The target is a BrnT family toxin from Sphingomonas.

Target sequence: MEIEFDPAKRLLTLTDRRLDFLDAPRLFESRSLTVVDDRIDYGEERFVSYGFIDAIAIALVWTDREGVMRIISMRKMHIEEIQYVGLD

Starting nanobody, numbered sequentially along the chain: QVQLVESGGGLVQAGGSLRLSCAASGSISRVIPMGWYRQAPGKQREVVATSANDGSTYYADSVKGRFTISRDNDKNTVDLQMNNLKPEDTADYYCRAIILLRSGKLDAYWGQGTQVTVSS

Every structure and binding outcome here is a computed prediction, not a measurement.

## Variant 1: S56->Y

In the binder's CDR2, S56 rests against target V36 and hydrogen-bonds to its backbone. With S56->Y, predicted binding is far weaker than that of the baseline, the best design so far, which here is the starting nanobody. No reliable complex emerges, perhaps because the ring crowds a spot that suits a short hydroxyl side chain.

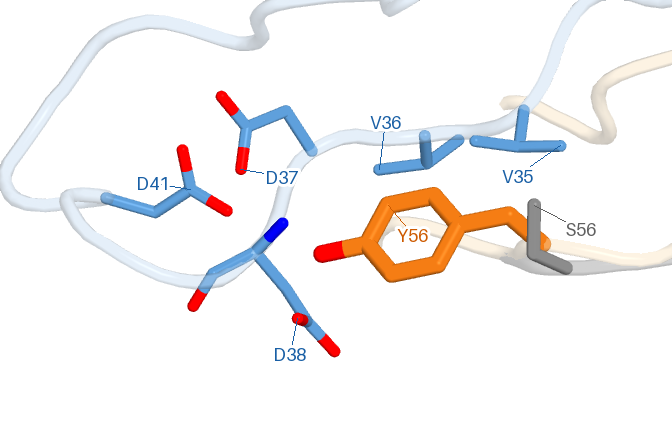
S56->Y near target V35, V36 and D38, with the old side chain gray, the new one orange and the target blue. Here and below, any dashes link polar atoms that lie close in one sampled model; only those that persist from model to model count as bonds in the text.

## Variant 2: S56->E/Y58->R

Binder S56 and Y58 both touch target V36, and Y58 also lies against target E45. The S56->E/Y58->R variant looks like a much worse binder than the baseline in prediction. Its placement is uncertain, and charged groups may be poor company for the nonpolar valine.

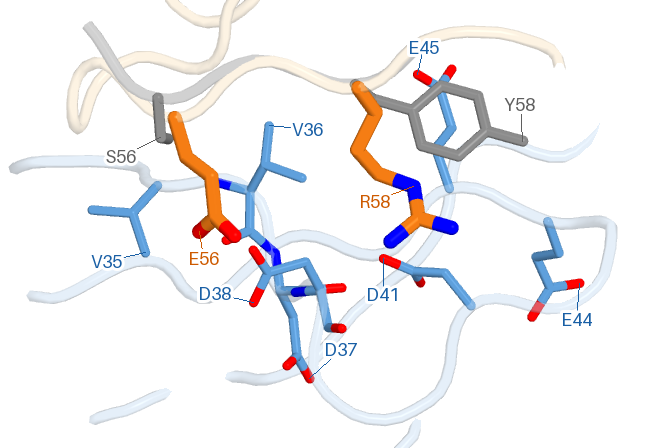
S56->E/Y58->R near target V36, D38 and E45.

## Variant 3: D54->S/R96->S

Binder D54 contacts target L33 and V35, while R96 in CDR3 forms a salt bridge with target D64. Predicted affinity after D54->S/R96->S stands far below that of the baseline. No clear binding mode remains. Losing the charge pair is a plausible cause, though the mutations are not tested separately.

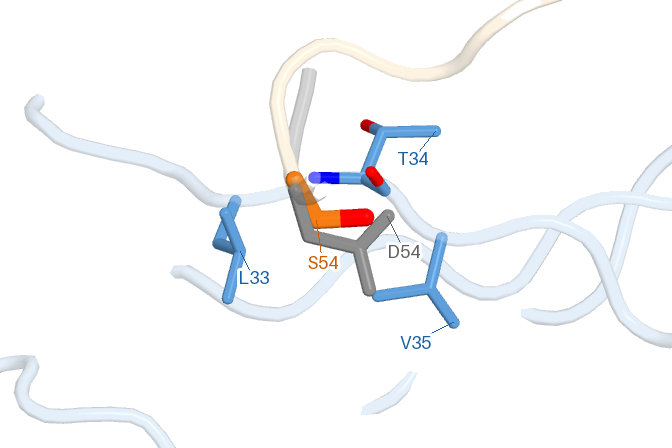
D54->S beside target L33, T34 and V35.

## Variant 4: S56->R

S56->R replaces the binder hydroxyl that bonds to the backbone of target V36. Against the baseline, this variant loses on predicted affinity. Its contacts cannot be assigned reliably, but arginine is probably too long to reproduce serine's close approach.

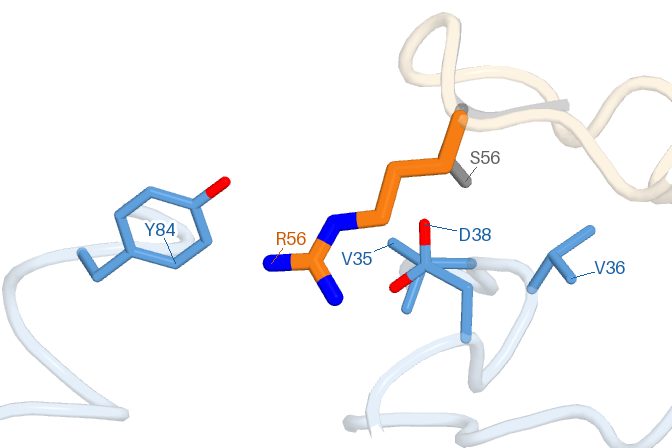
S56->R with target V35, V36, D38 and Y84.

## Variant 5: R30->G/R96->S

R30 in CDR1 hydrogen-bonds to the backbone of target F28 and S30, and binder R96 pairs with target D64. For R30->G/R96->S, computed binding is far weaker than the baseline's, with no dependable pose. Both variants carrying R96->S fare badly, which points to the salt bridge without proving its role.

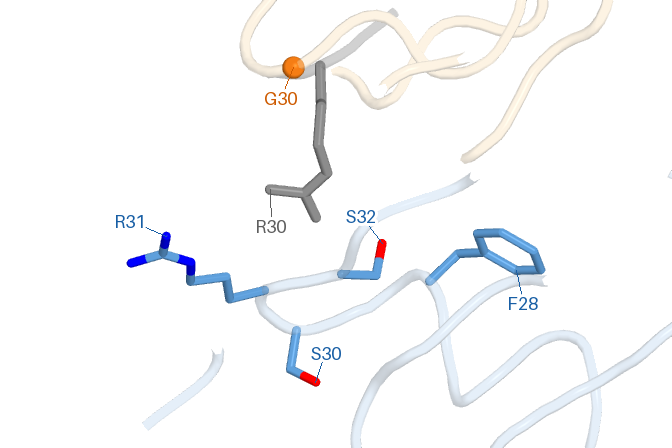
R30->G near target F28, S30, R31 and S32.

## Variant 6: L100->F/D107->E

In CDR3, L100 only grazes target F28, and D107 hardly reaches target M1. In the model, L100->F/D107->E looks like a better binder than the baseline, and both mutations carry forward.

F100 now packs against F28 and E29 in a target helix, while E107 hydrogen-bonds to the backbone of target M1. Binder D54 also gains a main-chain hydrogen bond with target T34. Both replacements keep their chemical character while adding reach, so either or both may help by closing a gap.

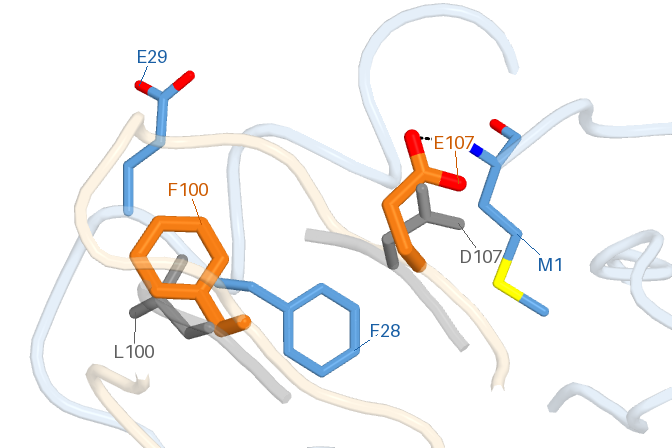
L100->F/D107->E with target M1, F28 and E29.

## Variant 7: S56->V/Y58->V

Binder S56 bonds to the backbone of target V36, and binder Y58 covers target V36 and E45. Modelled affinity after S56->V/Y58->V falls far below that of the new baseline. The complex is poorly defined. Valine lacks serine's hydroxyl and is much shorter than tyrosine, and either difference could matter.

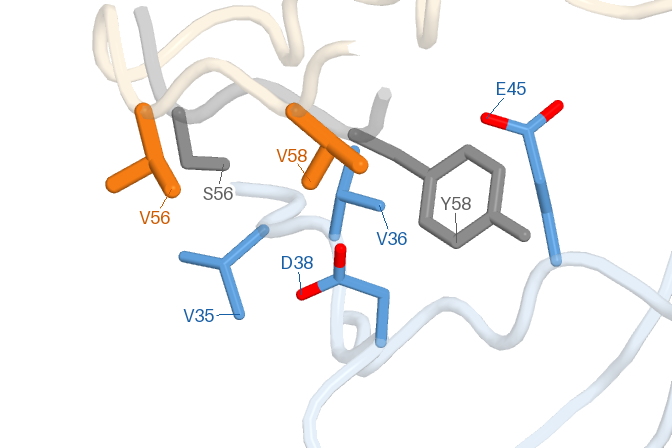
S56->V/Y58->V near target V35, V36, D38 and E45.

## Variant 8: A52->G/I98->Q

A52 in CDR2 sits against target T34 and V35, and I98 in CDR3 against target M1, W62 and D64. Against the baseline, A52->G/I98->Q loses heavily on computed affinity and yields no trustworthy pose. Removing a methyl group and making a hydrophobic side chain polar may weaken packing in both loops.

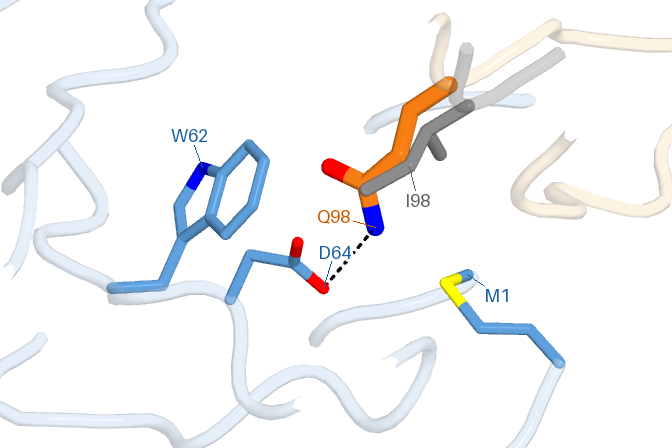
I98->Q among target M1, W62 and D64.

## Variant 9: D54->S/Y58->L

Binder D54 touches target L33 and V35 and shares a main-chain hydrogen bond with target T34. Binder Y58 meets target V36 and E45. With D54->S/Y58->L, predicted binding is far stronger than the baseline's, and this variant becomes the baseline.

S54 keeps the old contacts and adds a side-chain hydrogen bond to the backbone of target T34, while L58 extends its packing to target D38 and I40. Framework Y37 and V47 settle against target E45, and binder A52 reaches target V36, although binder P33 and S56 lose packing on target W62 and V36, respectively. A closer fit of CDR2 along the target strand may explain the gain.

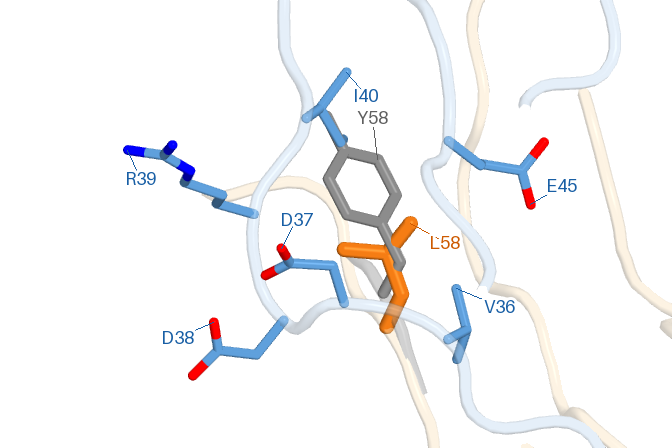
Y58->L with target V36, D38, I40 and E45.

## Variant 10: R30->I

Binder R30 hydrogen-bonds to the backbone of target F28 and S30. The R30->I variant is predicted to be a better binder than the baseline, and the mutation is kept. Yet I30 gives up those bonds and only brushes target F28 and S32, so the contacts do not explain the improvement.

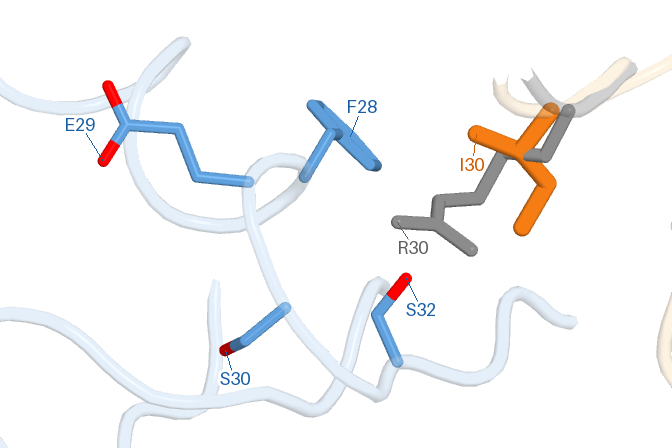
R30->I near target F28, E29, S30 and S32.

## Variant 11: A52->Q

Binder A52 now nestles against target T34, V35 and V36. Expected affinity after A52->Q stands far below that of the baseline. No convincing complex forms, probably because glutamine needs more room than the strand leaves.

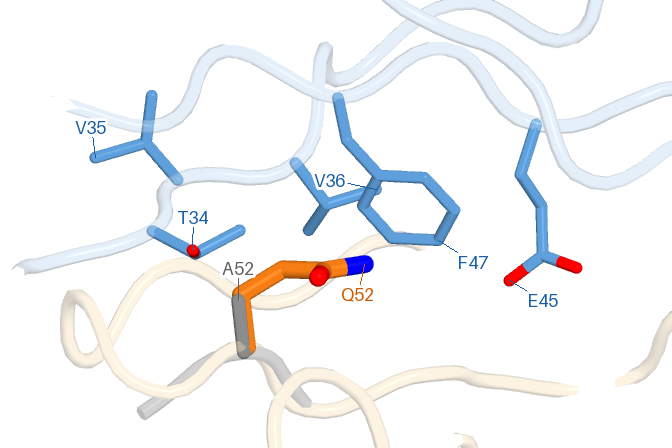
A52->Q beside target T34, V35, V36 and F47.

## Variant 12: I32->T/L106->D

I32 in CDR1 contacts target F28 and T34. L106 in CDR3 lies against target M1, F28 and M69, and pairs backbones with M1. Against the baseline, I32->T/L106->D loses by a wide margin on predicted affinity. The pose is unresolved, but polar and charged groups are likely to be costly against this largely hydrophobic surface.

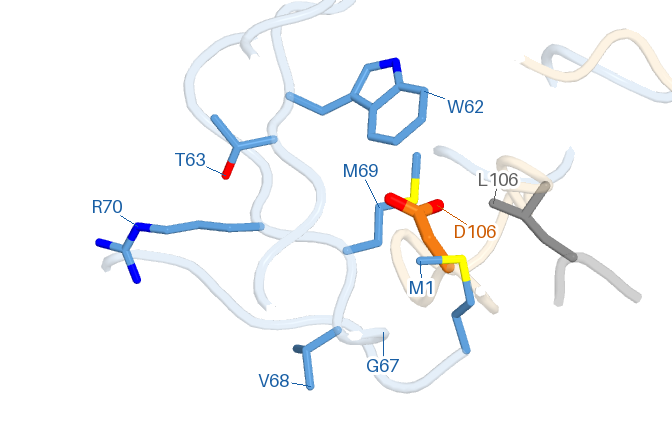
L106->D near target M1, W62 and M69.

## Variant 13: A52->L

A52->L enlarges the binder side chain facing target T34, V35 and V36 while keeping it nonpolar. Modelled binding is far weaker than the baseline's, and the binder has no settled placement. Since leucine and glutamine both do poorly, size is a likelier problem than polarity.

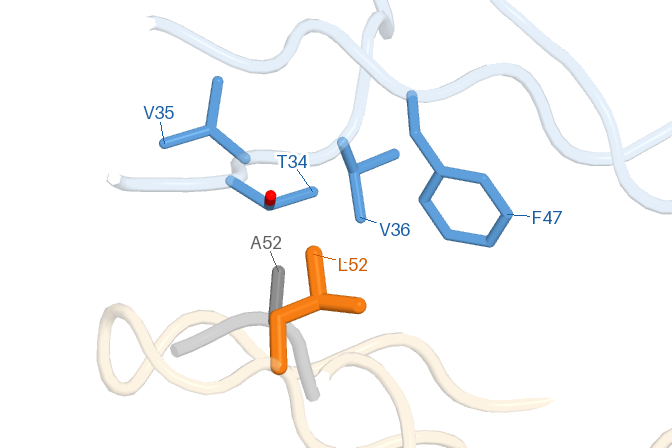
A52->L with target T34, V35, V36 and F47.

## Variant 14: I30->Y/I98->N

Binder I30 skims target F28 and S32, while binder I98 packs against target M1, W62 and D64. In prediction, I30->Y/I98->N looks like a worse binder than the baseline.

Y30 hydrogen-bonds to target F28 and S32 and touches target R31, and binder N53 gains a bond to the backbone of target S32. N98 keeps its neighbors and hydrogen-bonds to target D64. These polar contacts may not repay the cost of shedding water and replacing the hydrophobic partner of target W62.

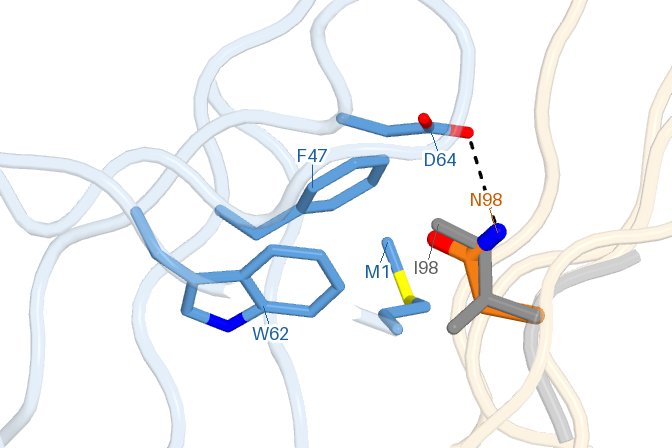
I98->N among target M1, F47, W62 and D64.

## Variant 15: L58->Y

Binder L58 spans target V36, D38, R39, I40 and E45, and L58->Y restores the original residue. Computed affinity stands about level with that of the baseline, which keeps leucine.

Y58 packs only against target V36 and I40, and binder S54 loses its contact with target V35. Leucine's broader contact apparently adds little, suggesting that D54->S supplies much of the gain in variant 9.

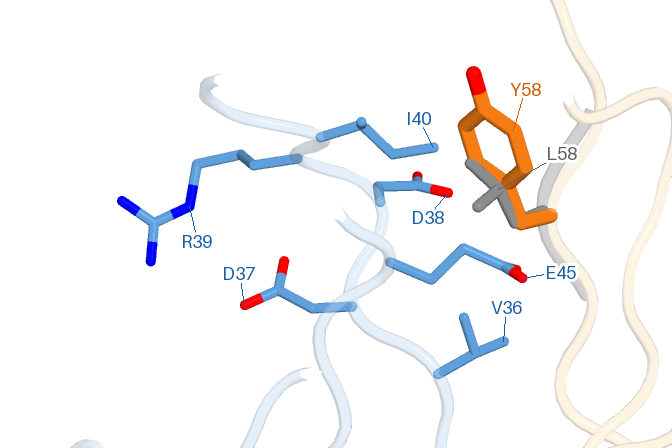
L58->Y near target V36, D38, R39, I40 and E45.

## Variant 16: I32->L/S54->L

Binder I32 touches target F28 and T34, while binder S54 contacts target L33 and V35 and bonds to the T34 backbone. Against the baseline, I32->L/S54->L loses badly on modelled affinity.

L32 no longer reaches target T34. L54 picks up target V85 and keeps the main-chain bond, but lacks the one made by serine's hydroxyl. Binder N53 gains a main-chain bond to target T34, while binder L106 and A108 lose packing on target F28 and M1, respectively. The missing hydroxyl and the loosened packing could each contribute.

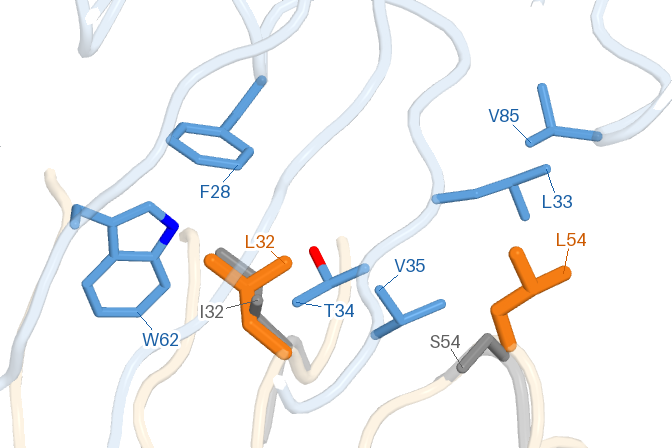
I32->L/S54->L with target F28, L33, T34, V35 and V85.

## Variant 17: S56->T/R96->F

Binder S56 touches target V35 and bonds to the V36 backbone, and binder R96 pairs with target D64. For S56->T/R96->F, expected binding is far weaker than the baseline's, without a credible pose. Threonine retains a hydroxyl, so its extra methyl, the lost salt bridge or both may be responsible.

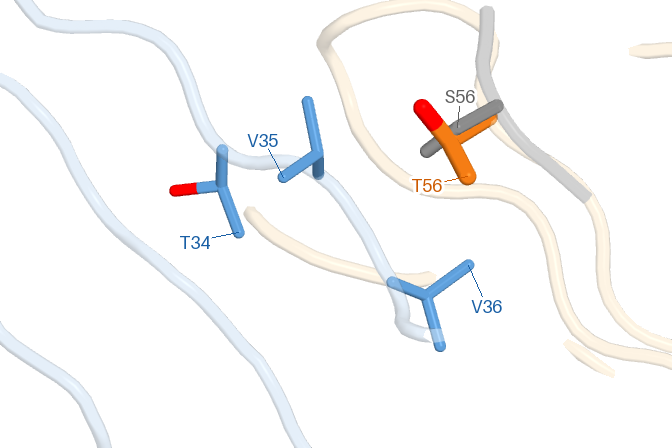
S56->T beside target T34, V35 and V36.

## Variant 18: N53->H/F100->M

N53 in CDR2 hydrogen-bonds to the backbone of target T34, and binder F100 rests on target F28 and E29. As modelled, N53->H/F100->M looks like a much worse binder than the baseline. Its geometry is uncertain. Histidine may miss asparagine's bond, and methionine may cover the helix less well than a flat ring.

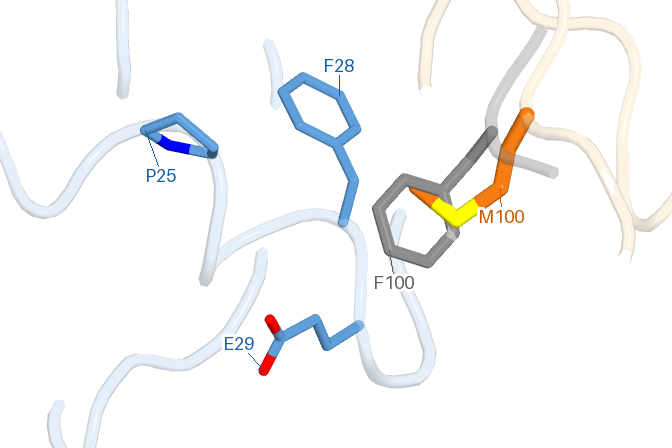
F100->M near target P25, F28 and E29.

## The best design and what the predictions favor

The best design is variant 10, which carries R30->I/D54->S/Y58->L/L100->F/D107->E. It has a confidently modelled interface and is predicted to bind far more strongly than the starting nanobody.

Final sequence: QVQLVESGGGLVQAGGSLRLSCAASGSISIVIPMGWYRQAPGKQREVVATSANSGSTLYADSVKGRFTISRDNDKNTVDLQMNNLKPEDTADYYCRAIIFLRSGKLEAYWGQGTQVTVSS

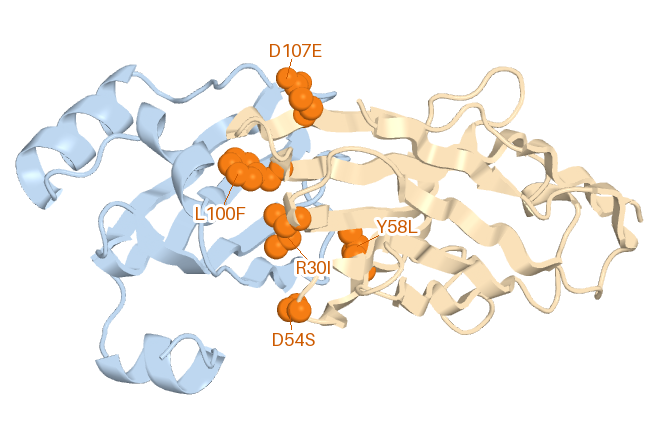
The final complex, with the target pale blue, the binder pale orange and the mutated side chains as orange spheres.

Along the target strand from L33 to V36, the predictions favor compact CDR2 residues: alanine at 52 for a close fit, and N53, S54 and S56 for hydrogen bonds to the target backbone. Binder position 58 accepts leucine or tyrosine. Nearby, binder Y37 and T50 hydrogen-bond to target E45, and binder P33 meets target F47 and W62, though these positions are untested.

Around target M1, F28 and W62, they favor hydrophobic side chains, supplied by binder I32, I98, F100 and L106. The preferred design also keeps R96 opposite target D64 and has E107 reaching the backbone of target M1, while binder position 30 needs no side-chain hydrogen bond.

The predictions argue most directly against enlarging binder positions 52 and 56. Paired mutations also caution against removing the positive charge at 96 or making 32, 98 or 106 polar, even when a new hydrogen bond appears.